This site poses a problem of mixed chemistry. A helical stretch of the target exposes aromatic and aliphatic side chains among threonines, amides and an aspartate, with a partly polar loop alongside. A binder must cover the greasy parts without stranding polar groups that would otherwise bond to water.

The target is an AAA family ATPase from the Acinetobacter calcoaceticus/baumannii complex, possibly a single domain of it: MKIITVANQKGGVGKSTLSMHIGHFAKENNLRVLYVDLDPQGNSGPTLGKQYPNIKPAFELFQNDFKYTDDKNDFLIFSSQKDKRLSDLTGDNGNFKKNLTKLDKYFDICVIDTPPTAGFLQVIAVENTDYVISPLELHDWSYAGLTDFLTLVQNLKQKQVDKPVFLGLLFNRVWKNSTSQKNDLETFKTNEGFKSNLFMKGEVVIPLREIYIKSTKTGLPVWQFKDNSSARAEGKNIKKICKEILQQMKVEV

The starting design is a helical minibinder of 84 residues: MTKEEQYQRQVRQLRDAVREIFAEGRMDREMARQLAGLILPPELQRELLPIIDKFIDDYRAGGRSEEEVLEEYLRDVLEHLRRR

The two are predicted to dock like this:
């Protein structure tokens, strides 16, 4: 099982769009998907639950009595929605790692969606993942937040012998008519320090579009809204992103 | 864009980043290293360590304004970029 964590140091709900679409894309390519929603303030688990019926409390992954033996499930969701037991965790005695290892033979890919704030849940996810991708919102980022996140990833790579692999920063909720965002994009793409941290060298973004809102309400991927020309354009864009992610994870698609 | 224009842009970005960290009261040697690595080519990080150390020592000494210490740091970085 290959594990990807979608994480950043800045608040916002936009990263769940990417997490959910990675899950949808993998499922449509006949991969067995484990989706782990660790954001108690978000709803990506319950939203995907509208499309995929096998859903469990994410808190179970942190317990010492966890067991799983179903070899016929091809999309399993662990949901954290409004679970204060999760938000109050400060440690787990290694149970999260142990329980993910028990799931390894039943799934091909694990997608972990993290809370937007630094804390135990974000750290435990990044510590126990093969790959990290970081959505970045141009209207709501800081040097401090970005530096703290990159430092966390770099320190773990040294400690865990080159894990996690950082796939890069992916610009999310991009407002294409914003002059300030255009300037920020140019800055990130033209400086070698920034450029070296960009997913696909900054060639792709996730724009701010209404079709992503419709996707998050229905739990359907953007490319399933066939009667909308905007959905076709965005569907191609986010499939390209998901395909590149899975290719960099060395997952056959 | 010329090399000099690129260096001036990188120094401007580094100024903005350091000012943000000053406002949070979090500036130390490790933060300065990480900011330089984010904005400047990664291969420069080790070469910049003496310049970063001087910057942090001057900042901690407290006898000069943050802006004066910052501008000296940026001057030292710019001169290092020009020598490459």
């Amino acid at each position: 099982m290959k594990i990807i964590t979608v994480a950043n140091q800045k608040g916002g709900v936009g990263k769940s769009t990417l997490s959910m679409h990675i899950g949808h894309f993998a499922k449509e390519n006949n991969l067995r998907v484990l989706y782990v929603d660790l954001d108690p303030q978000g709803n990506s688990g319950p939203t995907l639950g509208k499309q995929y019926p096998n859903i469990k409390p994410a808190f179970e992954l942190f317990q010492n009595d966890f067991k799983y033996t179903d070899d016929k499930n091809d999309f399993l969701i662990f949901s954290s929605q409004k679970d204060k037991r999760l938000s109050d965790l400060t440690g787990d005695n290694g149970n999260f790692k142990k329980n993910l290892t028990k799931l390894d033979k039943y799934f091909d890919i694990c997608v972990i969606d993290t809370p937007p704030t630094a804390g135990f849940l974000q750290v435990i996810a990044v510590e126990n993942t093969d790959y990290v991708i970081s959505p970045l919102e141009l209207h709501d980022w800081s040097y401090a937040g970005l530096t703290d996140f990159l430092t966390l990833v770099q320190n773990l790579k040294q400690k865990q012998v080159d894990k996690p692999v950082f796939l890069g920063l992916l610009f999310n909720r991009v407002w294409k008519n914003s002059t300030s965002q255009k300037n920020d994009l140019e800055t990130f793409k033209t400086n070698e320090g920034f450029k070296s941290n960009l997913f696909m060298k900054g060639e792709v973004v996730i724009p701010l579009r209404e079709i992503y809102i419709k996707s998050t309400k229905t739990g359907l991927p953007v490319w399933q809204f066939k009667d909308n020309s905007s959905a076709r354009a965005e569907g191609k864009n986010i499939k390209k992103i998901c395909k590149e992610i899975l290719q960099q994870m060395k997952v056959e698609v | 864009m010329t090399k000099e224009e690129q260096y001036q842009r990188q120094v401007r970005q580094l100024r903005d980043a350091v000012r943000e960290i000053f406002a949070e009261g979090r500036m130390d040697r490790e933060m300065a290293r990480q900011l330089a690595g984010l904005i400047l080519p990664p291969e420069l990080q080790r070469e910049l360590l003496p310049i970063i150390d001087k910057f942090i020592d001057d900042y901690r000494a407290g006898g000069r304004s943050e802006e004066e210490v910052l501008e000296e740091y940026l001057r030292d970085v710019l001169e290092h970029l020009r020598r490459r």

All structures and outcomes here are computed predictions, and none comes from an experiment. Each design is compared with the parent, the best design so far. Mutations are always in the binder, and residues numbered above 84 are the target's.

## Design 1

Problem: Binder L38 rests against target Y143, L146 and F194, I39 contacts Y143 and F194, and E43 lies near the like-charged E192. How does L38A+I39L+E43Q fare?

Solution: It ranks far worse, with no reliable pose. Alanine probably leaves the hydrophobic patch uncovered, outweighing any relief of charge repulsion.

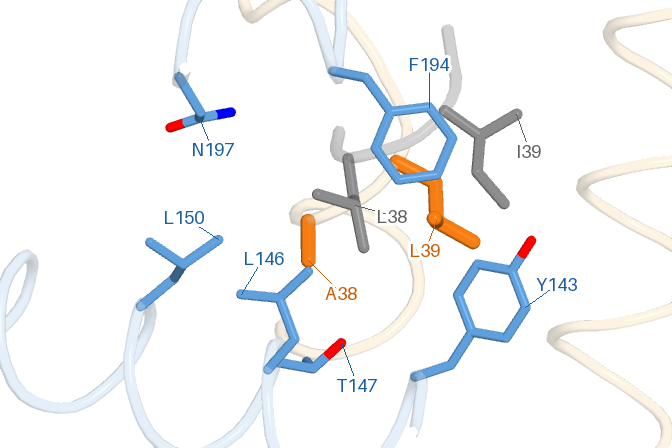
L38A+I39L on the parent's pose near target Y143, L146 and F194, with old side chains gray, new ones orange and target residues blue. The close-ups each come from a single predicted structure, whose polar contacts are dashed; a bond that most other predictions lack is treated as absent in the text.

## Design 2

Problem: Binder A17 meets target Y143, M31 lies on T147, and L38 covers the hydrophobic patch. What does A17F+M31T+L38W do?

Solution: The design ranks far worse and cannot be placed with confidence. The bulky rings may crowd the interface, while threonine offers less reach than methionine.

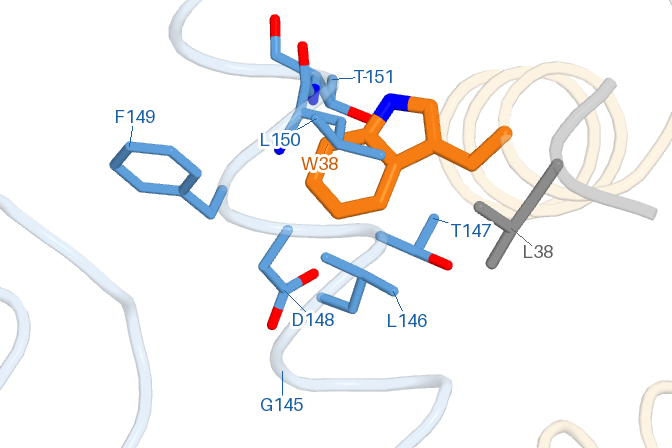
L38W overlaid on the parent's pose beside target L146, T147 and L150.

## Design 3

Problem: Binder Q13 contacts target T187 and hydrogen-bonds to N191, M31 touches T147, and G37 grazes G193. Where does Q13S+M31F+G37Q rank?

Solution: Far worse, and its pose is uncertain. Serine may be too short to replace glutamine, but the three effects cannot be separated.

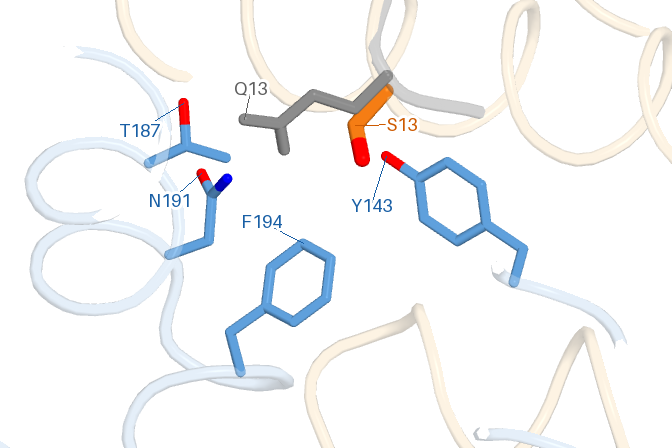
Q13S on the parent's pose, with target Y143, T187 and N191.

## Design 4

Problem: Binder L35 sits against target T147, G37 skims G193, and L38 meets Y143, L146 and F194. What follows from L35I+G37D+L38F?

Solution: No dependable pose emerges, and the design ranks far worse. Isoleucine and phenylalanine are still hydrophobic, so shape may matter here, though the added charge could also contribute.

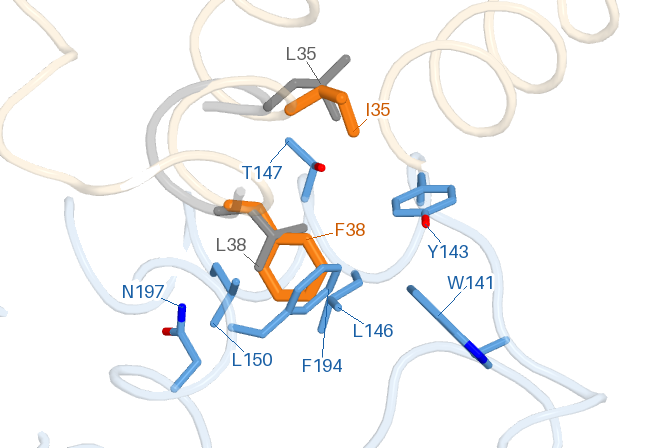
L35I+L38F among target Y143, L146, T147 and F194.

## Design 5

Problem: Binder M31 lies on target T147, while L40 brushes G193 and P41 brushes E192. How does M31W+L40F+P41G compare?

Solution: It ranks far better and becomes the parent. W31 spreads over target A144, T147 and D148 and hydrogen-bonds to D148, while F40 and G41 remain peripheral. Binder Q13 trades its N191 bond for packing on Y143, and E20 shifts toward A144. Tryptophan plausibly helps by pairing a broad ring with an NH donor, although it is not tested alone.

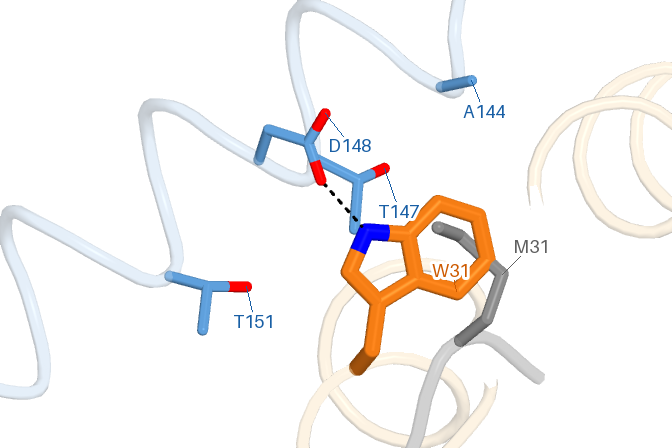
M31W with target A144, T147 and D148.

## Design 6

Problem: Binder W31 covers target A144, T147 and D148 and bonds to the aspartate, whereas Q6 and L44 make no lasting contact. What is the effect of Q6K+W31F+L44V?

Solution: This design ranks worse. F31 covers the same residues but has no donor for D148, a likely cost. K6 just reaches T190 and E192, V44 stays clear of the target, and binder Q13 and E20 revert to their starting contacts.

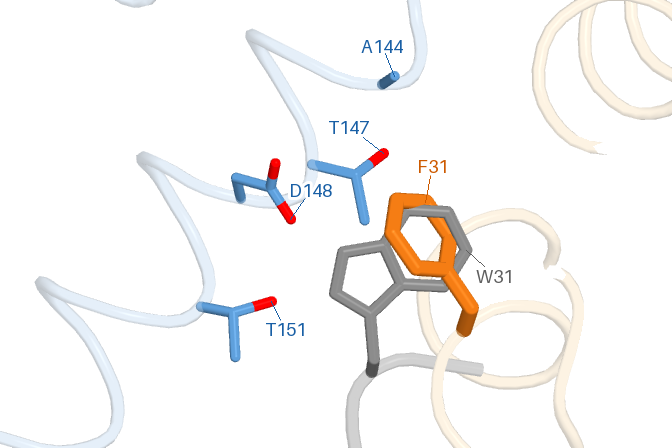
W31F beside target A144, T147 and D148.

## Design 7

Problem: In the parent, E20 contacts target A144, L35 meets Y143 and T147, and G41 skims E192 and G193. How does E20L+L35F+G41A turn out?

Solution: It ranks far worse, without a trustworthy pose. Phenylalanine may not fit leucine's space, and alanine may restrict a loop that glycine leaves flexible.

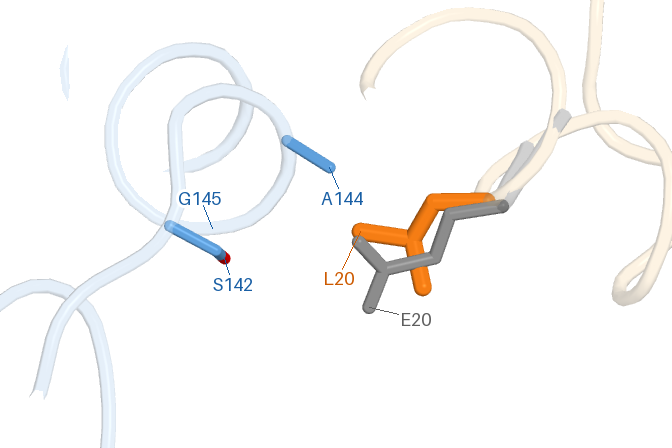
E20L laid onto the parent's pose near target S142, A144 and G145.

## Design 8

Problem: Binder I21 leans on target A144, Q34 lies against T151, and G37 grazes G193. What comes of I21T+Q34S+G37I?

Solution: The result ranks far worse. S34 hydrogen-bonds to T151 and I37 stays marginal, but T21 hardly reaches A144, and binder E24 now sits near the like-charged D148. Lost packing and repulsion probably outweigh the new bond.

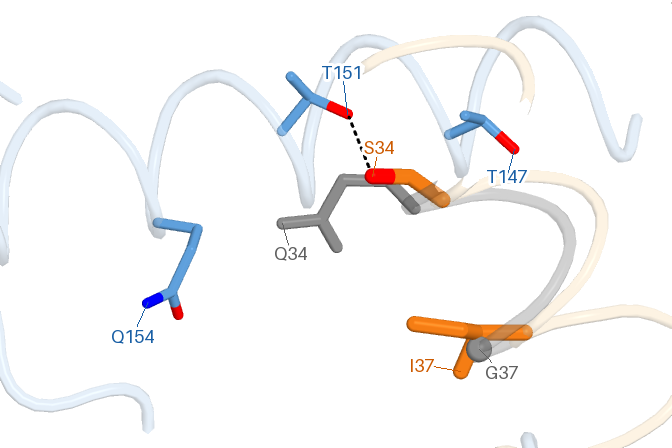
Q34S+G37I with target T147, T151 and Q154.

## Design 9

Problem: Binder A17 nestles against target Y143 and A144, Q34 touches T151, and L35 contacts Y143 and T147. Where does A17K+Q34A+L35R land?

Solution: It ranks far worse and has no convincing placement. Long, charged side chains at 17 and 35 would probably be costly to bury against this largely nonpolar surface.

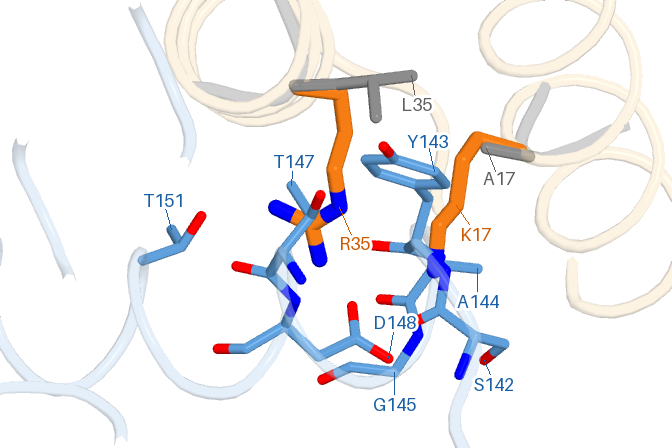
A17K+L35R on the parent's pose, facing target Y143, A144 and T147.

## Design 10

Problem: Binder W31 bonds to target D148, L35 meets Y143 and T147, and I39 also touches Y143. How does W31L+L35Q+I39H rank?

Solution: Far worse, with the pose left unresolved. Leucine cannot donate to D148, and the more polar residues at 35 and 39 likely make poorer cover for the tyrosine ring.

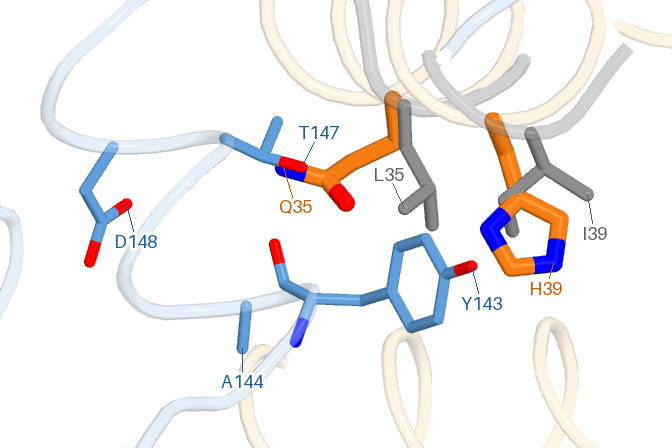
L35Q+I39H overlaid on the parent's pose near target Y143 and T147.

## Design 11

Problem: Binder E30 brushes target T151 and N155, W31 spans A144, T147 and D148, and Q34 rests on T151. What does E30Q+W31V+Q34N bring?

Solution: The design ranks far worse. Q30 packs against T151 and N34 hydrogen-bonds to it, but V31 only grazes T147. Losing the ring and its D148 bond is the likeliest cause.

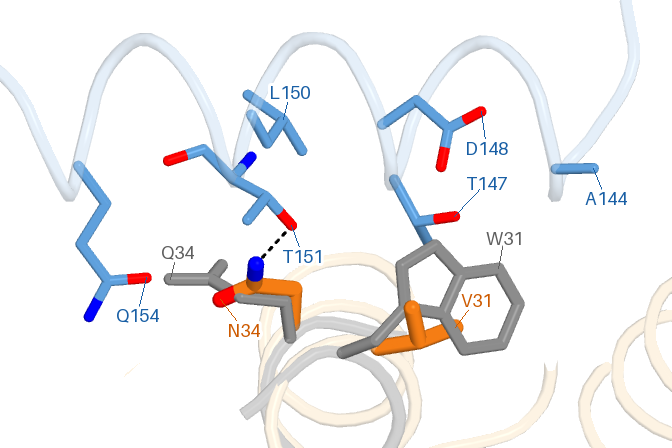
W31V+Q34N with target T147, D148 and T151.

## Design 12

Problem: Binder R26 forms a salt bridge with target D148, L35 contacts Y143 and T147, and L38 meets Y143, L146, L150 and F194. What happens with R26F+L35V+L38F?

Solution: No credible pose is found for this design, which ranks far worse. Phenylalanine cannot form the salt bridge, and reshaping both leucines may spoil their fit.

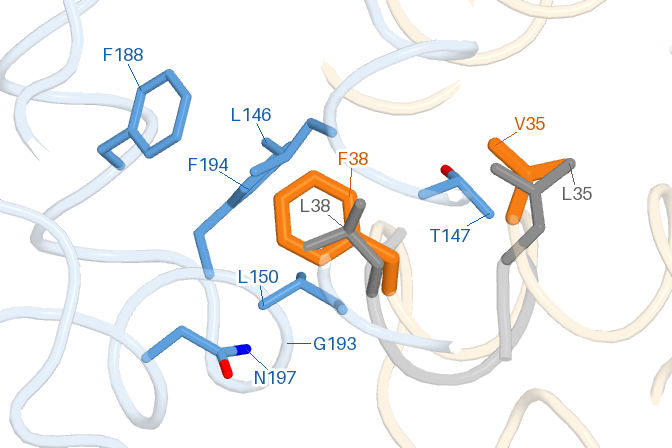
L35V+L38F near target L146, T147, L150 and F194.

## Design 13

Problem: Binder R9 skims target T187, Q13 packs against and hydrogen-bonds to Y143, and R26 pairs with D148. How does R9E+Q13W+R26Y do?

Solution: It ranks far worse. W13 lies on Y143 and T187 without the hydrogen bond, and neither E9 nor Y26 keeps a steady contact. The extra ring apparently fails to repay the lost polar interactions, particularly the salt bridge.

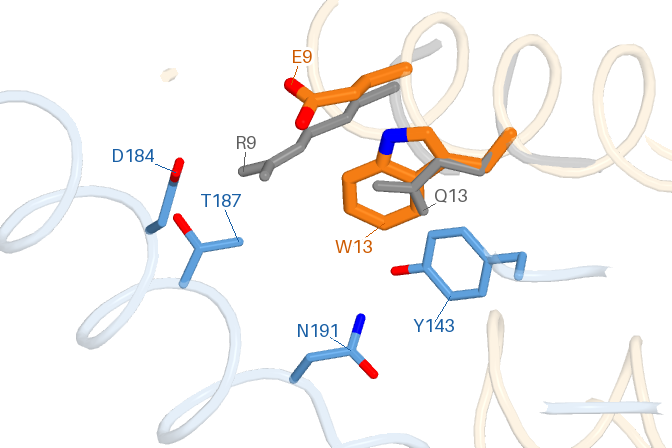
R9E+Q13W beside target Y143, T187 and N191.

## Design 14

Problem: Binder Q34 rests on target T151, A36 has no lasting contact, and G37 grazes G193. What does Q34N+A36V+G37K yield?

Solution: It ranks better and takes over as parent. N34 hydrogen-bonds to T151, and binder E30 gains a bond to N155, while V36 and K37 add no real contact. The polar pairings may explain the gain. Q34N also appears in design 11, which suggests that W31V or E30Q causes the drop there.

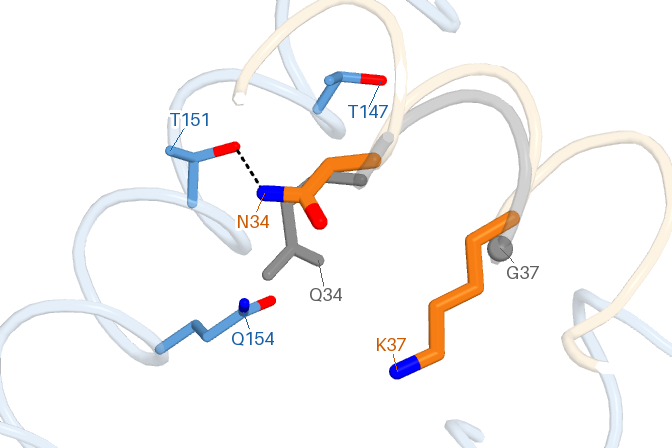
Q34N+G37K with target T147, T151 and Q154.

## Design 15

Problem: Binder I39 packs against target Y143 and makes a backbone hydrogen bond to N191, while F22 and L78 have no steady target contact. How does F22M+I39L+L78M compare?

Solution: This design ranks better and is kept. L39 preserves isoleucine's interactions, and neither methionine engages the target. Binder E20 stops packing on A144, as does W31 on D148, though its hydrogen bond remains. The contacts do not explain the gain. Leucine's acceptance at 39 does point toward L38A or E43Q as the trouble in design 1.

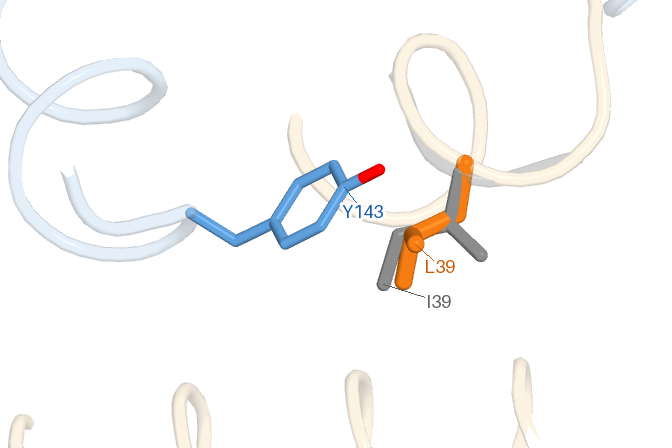
I39L against target Y143.

## What the target wants

Design 15 is the overall best, ranking far better than the start with a confidently predicted interface. It carries the mutations from designs 5, 14 and 15: MTKEEQYQRQVRQLRDAVREIMAEGRMDREWARNLVKLLFGPELQRELLPIIDKFIDDYRAGGRSEEEVLEEYLRDVMEHLRRR

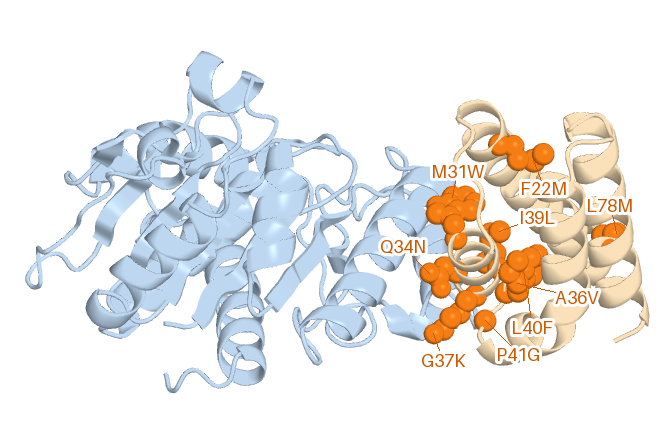
The final complex, with the target pale blue, the binder pale orange and side chains that differ from the start as orange spheres.

Because mutations always come in threes, preferences at single positions are inferences. The predictions favor a close nonpolar fit around target Y143: a small A17, leucines at 35 and 38, and leucine or isoleucine at 39. Binder L38 also reaches L146, L150 and F194, I21 covers A144, and Q13 flanks the tyrosine.

At target D148, the favored partners are R26 for a salt bridge and W31 for a hydrogen bond, with its ring covering A144 and T147. Farther along that helix, the predictions favor polar side chains, with binder N34 bonding to T151 and E30 to Q154 and N155.

They argue against shrinking 21 or 31, removing the positive charge at 26, or placing bulk or charge at 17. Above all, they favor leaving L35 and L38 alone, since every design that replaces either ranks far worse, even when the replacement is hydrophobic.